Q: The target is a transcriptional regulator with an XRE-family HTH domain: MYIIKPRLGAILKEKGWTQTALADKANVPQSAISRFDKNEQHKDVHLFAISRALGLTIEELFIIEEIDAEE

The starting antibody Fv, with heavy (HC) and light (LC) chains each numbered sequentially, is: VH: QVQLVQSGAEVKKPGASVKVSCKASGYTFTNRDINWMRQAPGQGLEWMGWIDPNSGSTTYADKFQGRVTFTLDTSISTAYMELSRLRSDDTAVYYCARYNGYSNSQAFRYWGQGTLVTVSS VL: DVVMTQSPLSLPVTLGQPASISCRSSQSVVNKNLYTELHWYLQKPGQSPQLLIYLASYRYSGVPDRFSGSGSGTDFTLKISRVEAEDVGVYYCMQSVDGLATFGQGTKLEIK

Predicted starting complex, target first:
């Protein structure tokens, strides 16, 4: 089982980007950026656009922690 | 549940070798690296290196290069650490540890219980 | 080699008071995918180390919220808002960039 935590704020901090700059580059609403780390659901098109604007994969927008053993 | 269970305490003389085992359960053994650390009495943690059970690839910390060997027995899901030409300052608790599952972060979530190795005349 | 330097090395605290531990790395611990590979462990007396904070600021499951991690680049801090008796032990920071791990020297937290 996986625990998945969004980390967009941390990425922006490391790149030195504002939320507005990312929203403009990804062509997504700024509210989708500002709420990203609080939301448990994200639109597919936002995931794709944000990851491409950052030069990352969609998976890399998240902290992924596997809990419990594989069977 | 993921578990790492280590072999029992050992007493060795200087110049000997020791081989500590780490038996893994609760996951597919070949899917995750096993890391080795040690901790001398009253001292901090020291990373020794890792082994990839899928490929057998190893990385040894520079301090231990040439004296440490990591090996596997995948049929019993067990990793081994062998340290040769033991000195009194190799007296330590030795730990095996594994990263969290999917490799998005390289933090050690799972630790063995530790194996005390005492090197004395 | 990445050198991790903790301060203080000894930290006597009064129950209920805050505590703060610093960790500095000799070079950036941010990997190519922008993950900050800086982690904190607690080793309670007689026990194996246990993970507290991973990736600088993320609390591991089951860790009380009085623990927090912060920092970026080369400067990191672990804070305990109110120290409890069960918090006694040695705290270690660790970097793991590029699959090569390095621990700080440890900070021994004691109730005074």
């Amino acid at each position: 089982m996986y625990i998945i935590k969004p980390r967009l704020g941390a990425i922006l901090k490391e790149k030195g980007w504002t939320q507005t700059a990312l929203a403009d580059k990804a062509n997504v609403p700024q509210s989708a950026i500002s709420r990203f780390d609080k939301n448990e659901q994200h639109k597919d098109v936002h995931l794709f656009a944000i990851s491409r604007a950052l030069g990352l994969t969609i998976e890399e927008l998240f902290i992924i922690e596997e809990i419990d053993a594989e069977e | 549940q993921v578990q790492l269970v280590q072999s029992g305490a050992e007493v060795k003389k200087p110049g000997a070798s020791v081989k500590v085992s780490c038996k893994a359960s609760g996951y597919t053994f070949t899917n995750r690296d096993i890391n080795w650390m040690r901790q001398a009495p009253g001292q901090g943690l020291e990373w020794m290196g890792w082994i990839d059970p899928n490929s057998g690839s190893t990385t040894y910390a520079d301090k231990f290069q040439g004296r440490v060997t990591f090996t596997l027995d995948t049929s019993i899901s067990t990793a081994y650490m062998e340290l040769s030409r033991l000195r009194s300052d190799d007296t330590a608790v030795y730990y095996c540890a594994r990263y969290n599952g999917y490799s998005n972060s390289q933090a050690f979530r799972y630790w063995g219980q530790g194996t005390l190795v005492t090197v004395s005349s | 080699d990445v050198v991790m330097t903790q301060s203080p090395l000894s930290l006597p605290v009064t129950l209920g008071q805050p505590a703060s531990i610093s960790c500095r790395s000799s070079q950036s611990v941010v990997n190519k995918n922008l993950y900050t590979e800086l982690h904190w462990y607690l080793q309670k007396p007689g026990q194996s180390p246990q993970l507290l904070i991973y990736l600088a600021s993320y609390r591991y499951s089951g860790v009380p919220d009085r623990f927090s991690g912060s920092g970026s680049g080369t400067d990191f801090t672990l804070k305990i808002s109110r120290v409890e008796a069960e918090d006694v032990g040695v705290y270690y920071c660790m970097q793991s960039v590029d699959g090569l791990a390095t621990f700080g020297q440890g900070t021994k937290l004691e109730i005074k």

A: All structures and binding effects here come from computational prediction, not laboratory testing.

Q: What consequence do HC R32K and Y110F with LC Y35L and L55D have for binding?

A: Predicted binding becomes weaker, so the start remains the incumbent. Originally, HC R32 forms a salt bridge with target E66, HC Y110 grazes target D68, and LC Y35 and L55 rest against target I63. The variant cannot be placed reliably, though aspartate seems a poor partner for that hydrophobic isoleucine.

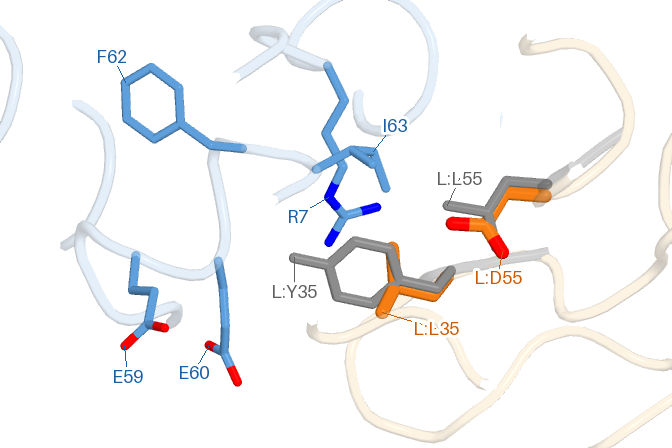
LC Y35L and L55D appear near target R7, E60 and I63, with old side chains gray, new ones orange and target residues blue. In every panel, a dashed line is a polar contact in that particular model; only those that persist from model to model count as bonds in the text.

Q: Does the LC N33S and Y58W variant retain less affinity than the incumbent?

A: No, it is predicted to hold more, and becomes the incumbent. LC S33 keeps the hydrogen bonds to target R7 and E60, and LC W58 still covers target K5 and I63. HC Y102 stops packing against target E59. These contacts do not explain the gain.

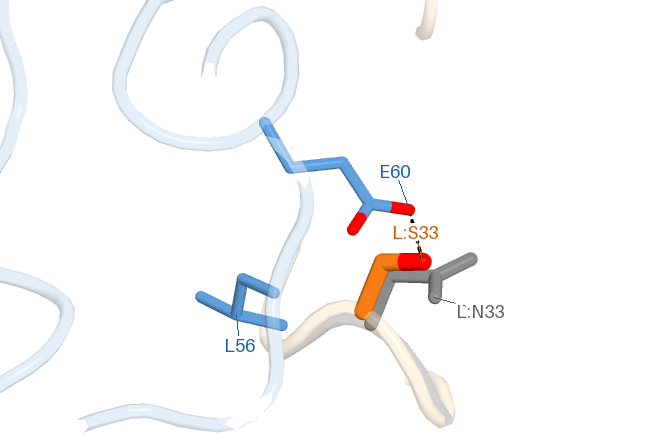
LC N33S is shown with target L56 and E60.

Q: What happens when the binder carries HC Y110K?

A: Modelled binding probably improves, and the mutation stays. The tyrosine grazed target D68, while the lysine has no steady partner. Elsewhere, target E65 trades contact with LC Y60 for a salt bridge to HC R109, and HC Y102 again packs against target E59. Positive charge may suit the target's acidic tail.

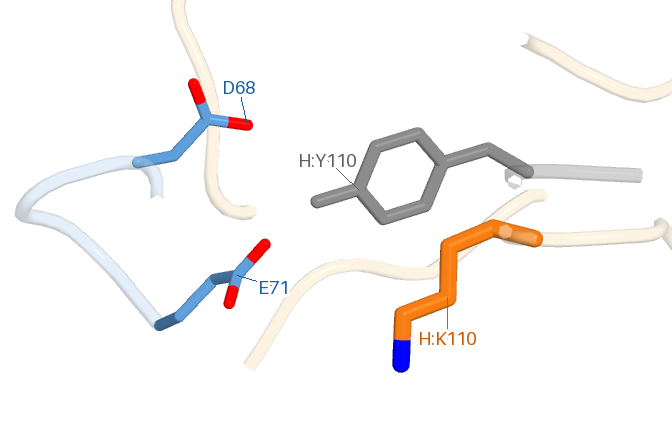
HC Y110K is shown with target D68 and E71.

Q: Do HC N100S and Y102K with LC Y35F and V97L make a better or worse binder?

A: A better one, by prediction, and the new incumbent. HC S100 hydrogen-bonds to target E66, which the asparagine only brushed. HC position 102 leaves target E59 and I64 for E66, where HC R32 and S103 also gain contacts. LC F35, lacking the hydroxyl, loses a hydrogen bond to the target F62 backbone, and LC L97 makes no stable contact. Gathering around target E66 may help, but no mutation is isolated.

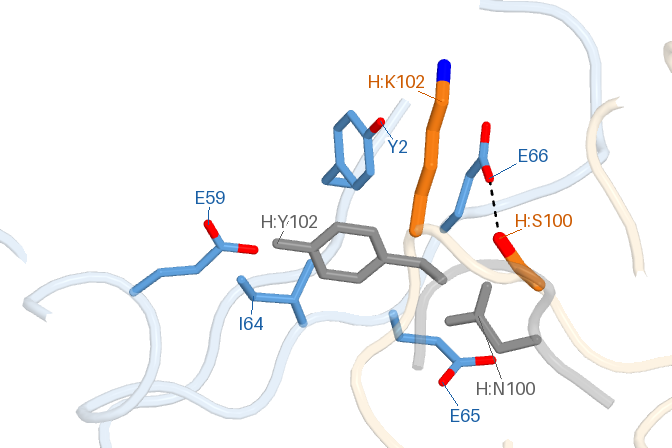
HC Y102K and N100S are shown with target E59, I64 and E66.

Q: What consequence does LC S33D have?

A: Predicted binding weakens. The backbone bond to target R7 survives, but serine's hydrogen bond to target E60 gives way to neighboring negative charges, which probably repel.

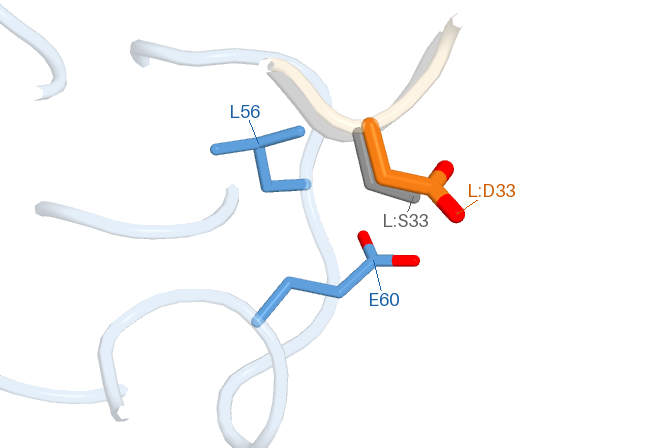
LC S33D is shown with target L56 and E60.

Q: With HC K102Y and S103I plus LC V30K and W58Y, is less affinity retained?

A: Yes, far less is predicted. LC K30 gains a salt bridge to target E14, but LC Y58 loses target K5. The hydrogen bonds from HC S100 and S103 to target E66 vanish, as does the backbone pairing of HC N104 with target I64. Loosening this HC loop plausibly outweighs the new bridge.

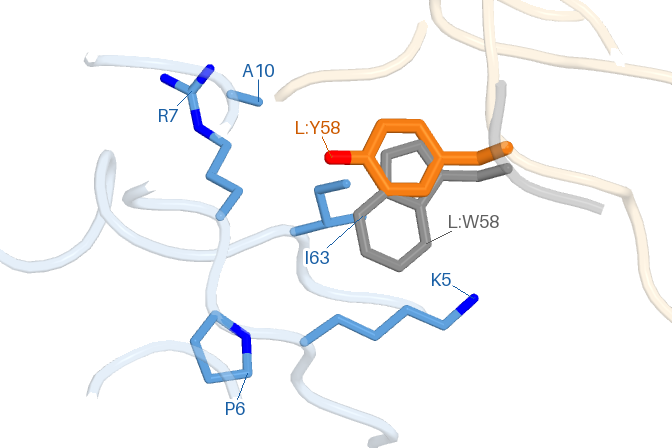
LC W58Y is shown with target K5, R7 and I63.

Q: What happens with HC S100G and K102Y plus LC S33N and F35Y?

A: Modelled binding probably deteriorates sharply. HC G100 has no side chain to bond with target E66. Yet HC Y102 spreads across target Y2, E59, I64 and E66, LC Y35 regains the target F62 backbone, and LC N33 keeps serine's partners. Broader contact need not mean a better design.

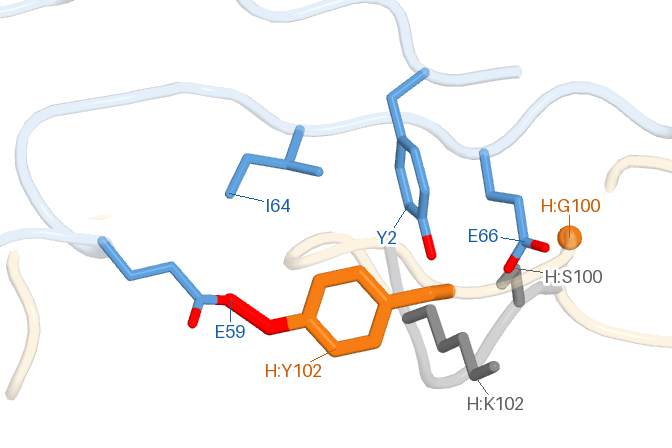
HC K102Y and S100G are shown with target Y2, E59, I64 and E66.

Q: Is the binder better or worse with HC Y27E and N104L plus LC S33H and Y60N?

A: Far worse in the prediction, with no reliable placement to inspect. In the incumbent, HC N104 bonds to the backbone of target F62 and I64, which a leucine side chain cannot do. HC Y27E may also bring like charge near target D68, while the LC mutations alter residues beside target E60 and E65.

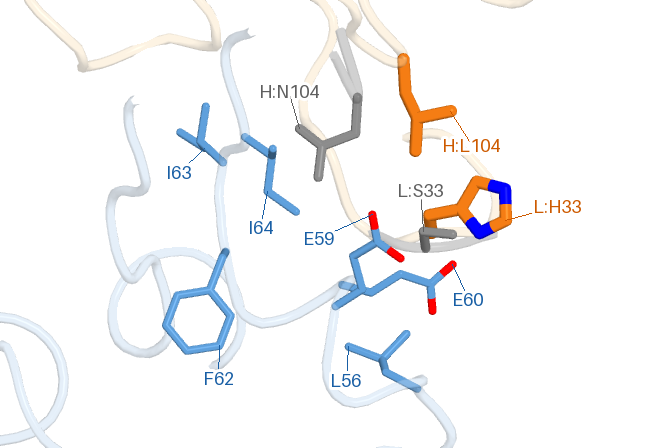
LC S33H and HC N104L are shown with target E60, F62 and I64.

Q: What follows from HC R32S, G101L, K102R and K110Y?

A: Binding is expected to weaken. HC S32 loses arginine's salt bridges to target E66 and D68, and a new bridge from HC R102 to target E66 apparently fails to compensate. HC L101 and Y110 have no steady partners.

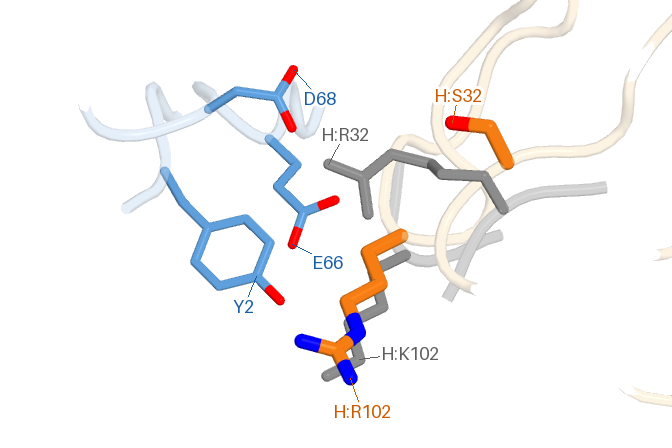
HC K102R and R32S are shown with target Y2, E66 and D68.

Q: Does the HC Y99E and G101I variant retain less affinity?

A: Yes, predicted affinity falls. Neither position steadily touches the target before or after, but HC S100 and S103 lose their hydrogen bonds to target E66, suggesting a changed loop shape.

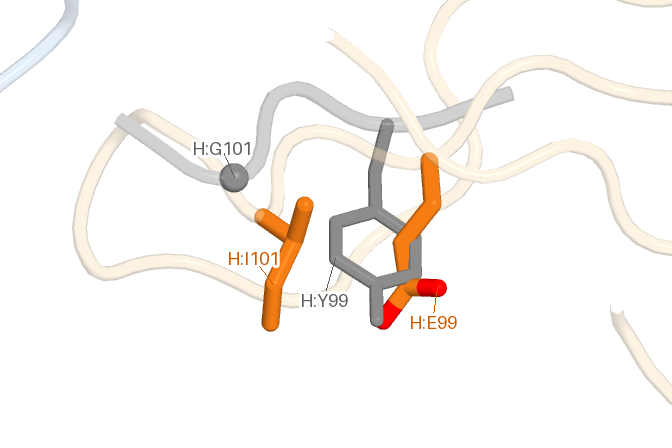
HC G101I and Y99E are shown with the old binder overlaid on the new pose.

Q: What happens with HC R32S, K102F and Q106G plus LC D98E?

A: Computed binding probably deteriorates. The HC R32 salt bridges disappear, HC F102 lies against target E65 instead of E66, and HC S100 and S103 release target E66 too. The other mutated positions stay out of steady contact. New hydrogen bonds elsewhere seem insufficient.

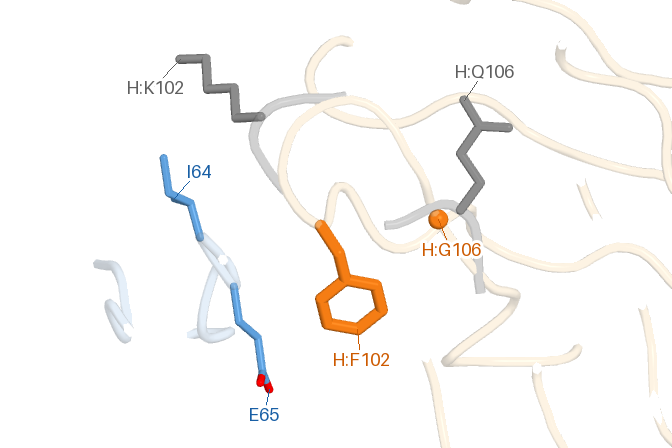
HC K102F and Q106G are shown with target I64 and E65, the old binder overlaid on the new pose.

Q: Do HC K102R and LC F35L, E37Y and W58Y make a better or worse binder?

A: A much worse one, by prediction. HC R102 adds a salt bridge and backbone bonds to target E66, but HC S100 and S103 lose their hold there. LC L35 keeps target R7 but loses I63, perhaps for want of an aromatic ring. LC Y58 keeps tryptophan's partners, and LC Y37 finds none.

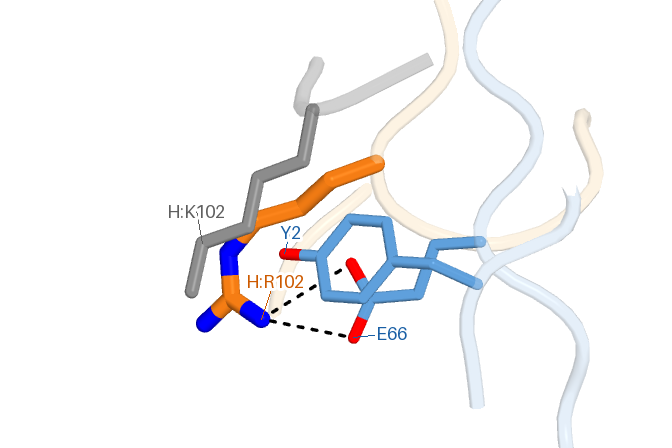
HC K102R is shown with target Y2 and E66.

Q: What consequence do LC F35L, E37Y and W58Y have alongside HC K110Y instead?

A: Predicted binding becomes much weaker. HC Y110 hydrogen-bonds to target E71, but LC L35 loses target I63, LC Y58 loses target K5, and the same bonds to target E66 break. The repeated result casts suspicion on the shared LC mutations as a group.

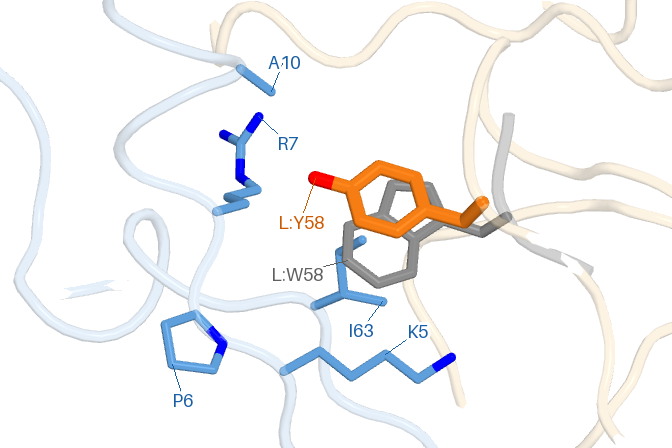
LC W58Y is shown with target K5, R7 and I63.

Q: Does HC R32S alone leave less affinity?

A: Yes, less is predicted. Serine is short and neutral, and the salt bridges to target E66 and D68 vanish with no changes elsewhere. This argues that those charge pairs matter.

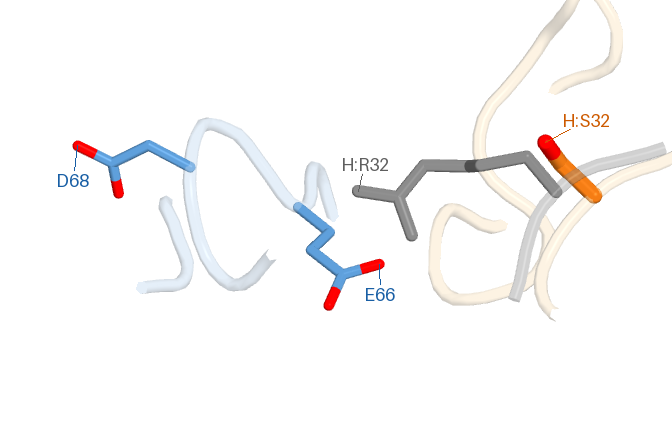
HC R32S is shown with target E66 and D68.

Q: What happens with HC P53A and Q106R plus LC E37Y and L100R?

A: Modelled binding probably improves, making this the incumbent. None of these positions contacts the target steadily, before or after. However, HC S105 gains a hydrogen bond to target E65, and HC S100 and R109 gain contacts with target E66, although HC R32 stops packing there. Added positive charge or altered loop support may be responsible.

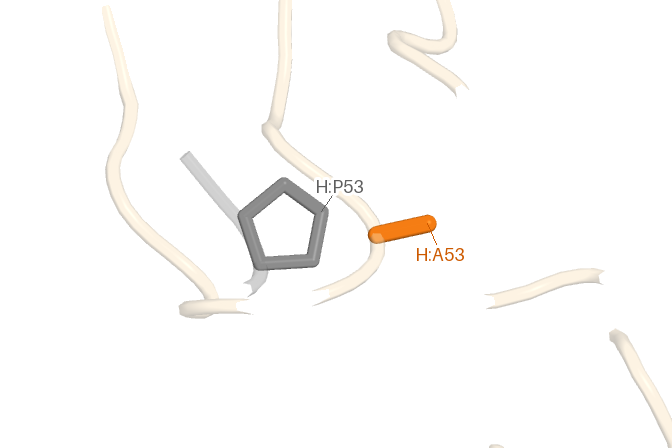
HC P53A is shown with no target residue close enough to draw.

Q: Is the binder better or worse with HC G26N and R98I plus LC V30L and F35A?

A: It is predicted to be far worse. HC I98 forfeits arginine's salt bridges to target D68 and E71. LC A35 only skims target R7, where phenylalanine lay against both R7 and E60, and LC S33 loses its bond to target E60. Any of these losses could contribute; the other mutated positions keep their contacts.

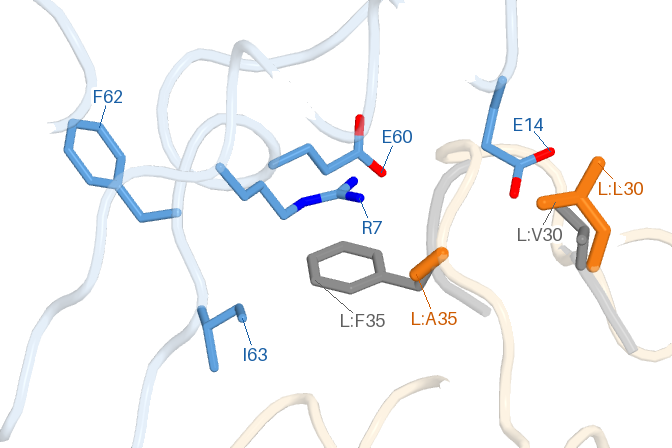
LC F35A and V30L are shown with target R7, E14 and E60.

Q: Which design is best overall?

A: The one carrying HC P53A, N100S, Y102K, Q106R and Y110K with LC N33S, Y35F, E37Y, Y58W, V97L and L100R. It is predicted to bind far better than the start, with moderate confidence in its interface: VH: QVQLVQSGAEVKKPGASVKVSCKASGYTFTNRDINWMRQAPGQGLEWMGWIDANSGSTTYADKFQGRVTFTLDTSISTAYMELSRLRSDDTAVYYCARYSGKSNSRAFRKWGQGTLVTVSS VL: DVVMTQSPLSLPVTLGQPASISCRSSQSVVNKSLFTYLHWYLQKPGQSPQLLIYLASWRYSGVPDRFSGSGSGTDFTLKISRVEAEDVGVYYCMQSLDGRATFGQGTKLEIK

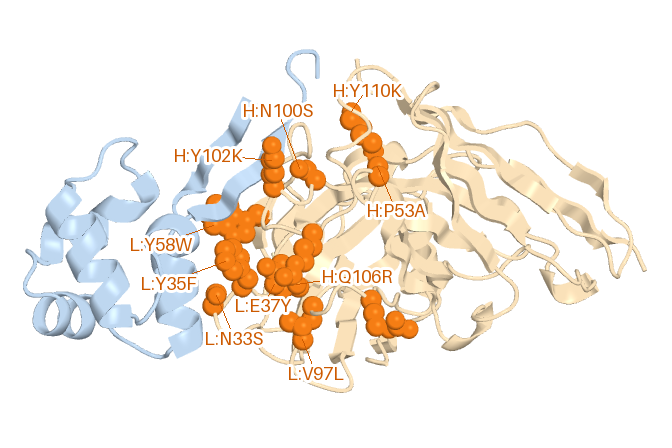
The final complex shows the target in pale blue, the binder in pale orange and mutated side chains as orange spheres.

Q: What does this target want from a binder?

A: The predictions favor positive charge facing the target's acidic tail: arginines at HC 32 and 98 for target E66, D68 and E71, and lysine at HC 110 even without steady contact. They favor small polar residues at HC 100 and 103 to 105, hydrogen-bonding along the target strand from F62 to E66, with HC K102 alongside.

On the LC, they favor serine at 33 beside target E60, phenylalanine at 35 against target R7, and leucine at 55 and tryptophan at 58 over target I63. They disfavor negative charge beside target E60 and removing the HC R32 salt bridges. Less certainly, since these mutations come in groups, they disfavor replacing the ring at LC 35 with a smaller side chain, or putting bulky hydrophobic residues at HC 101, 103 or 104.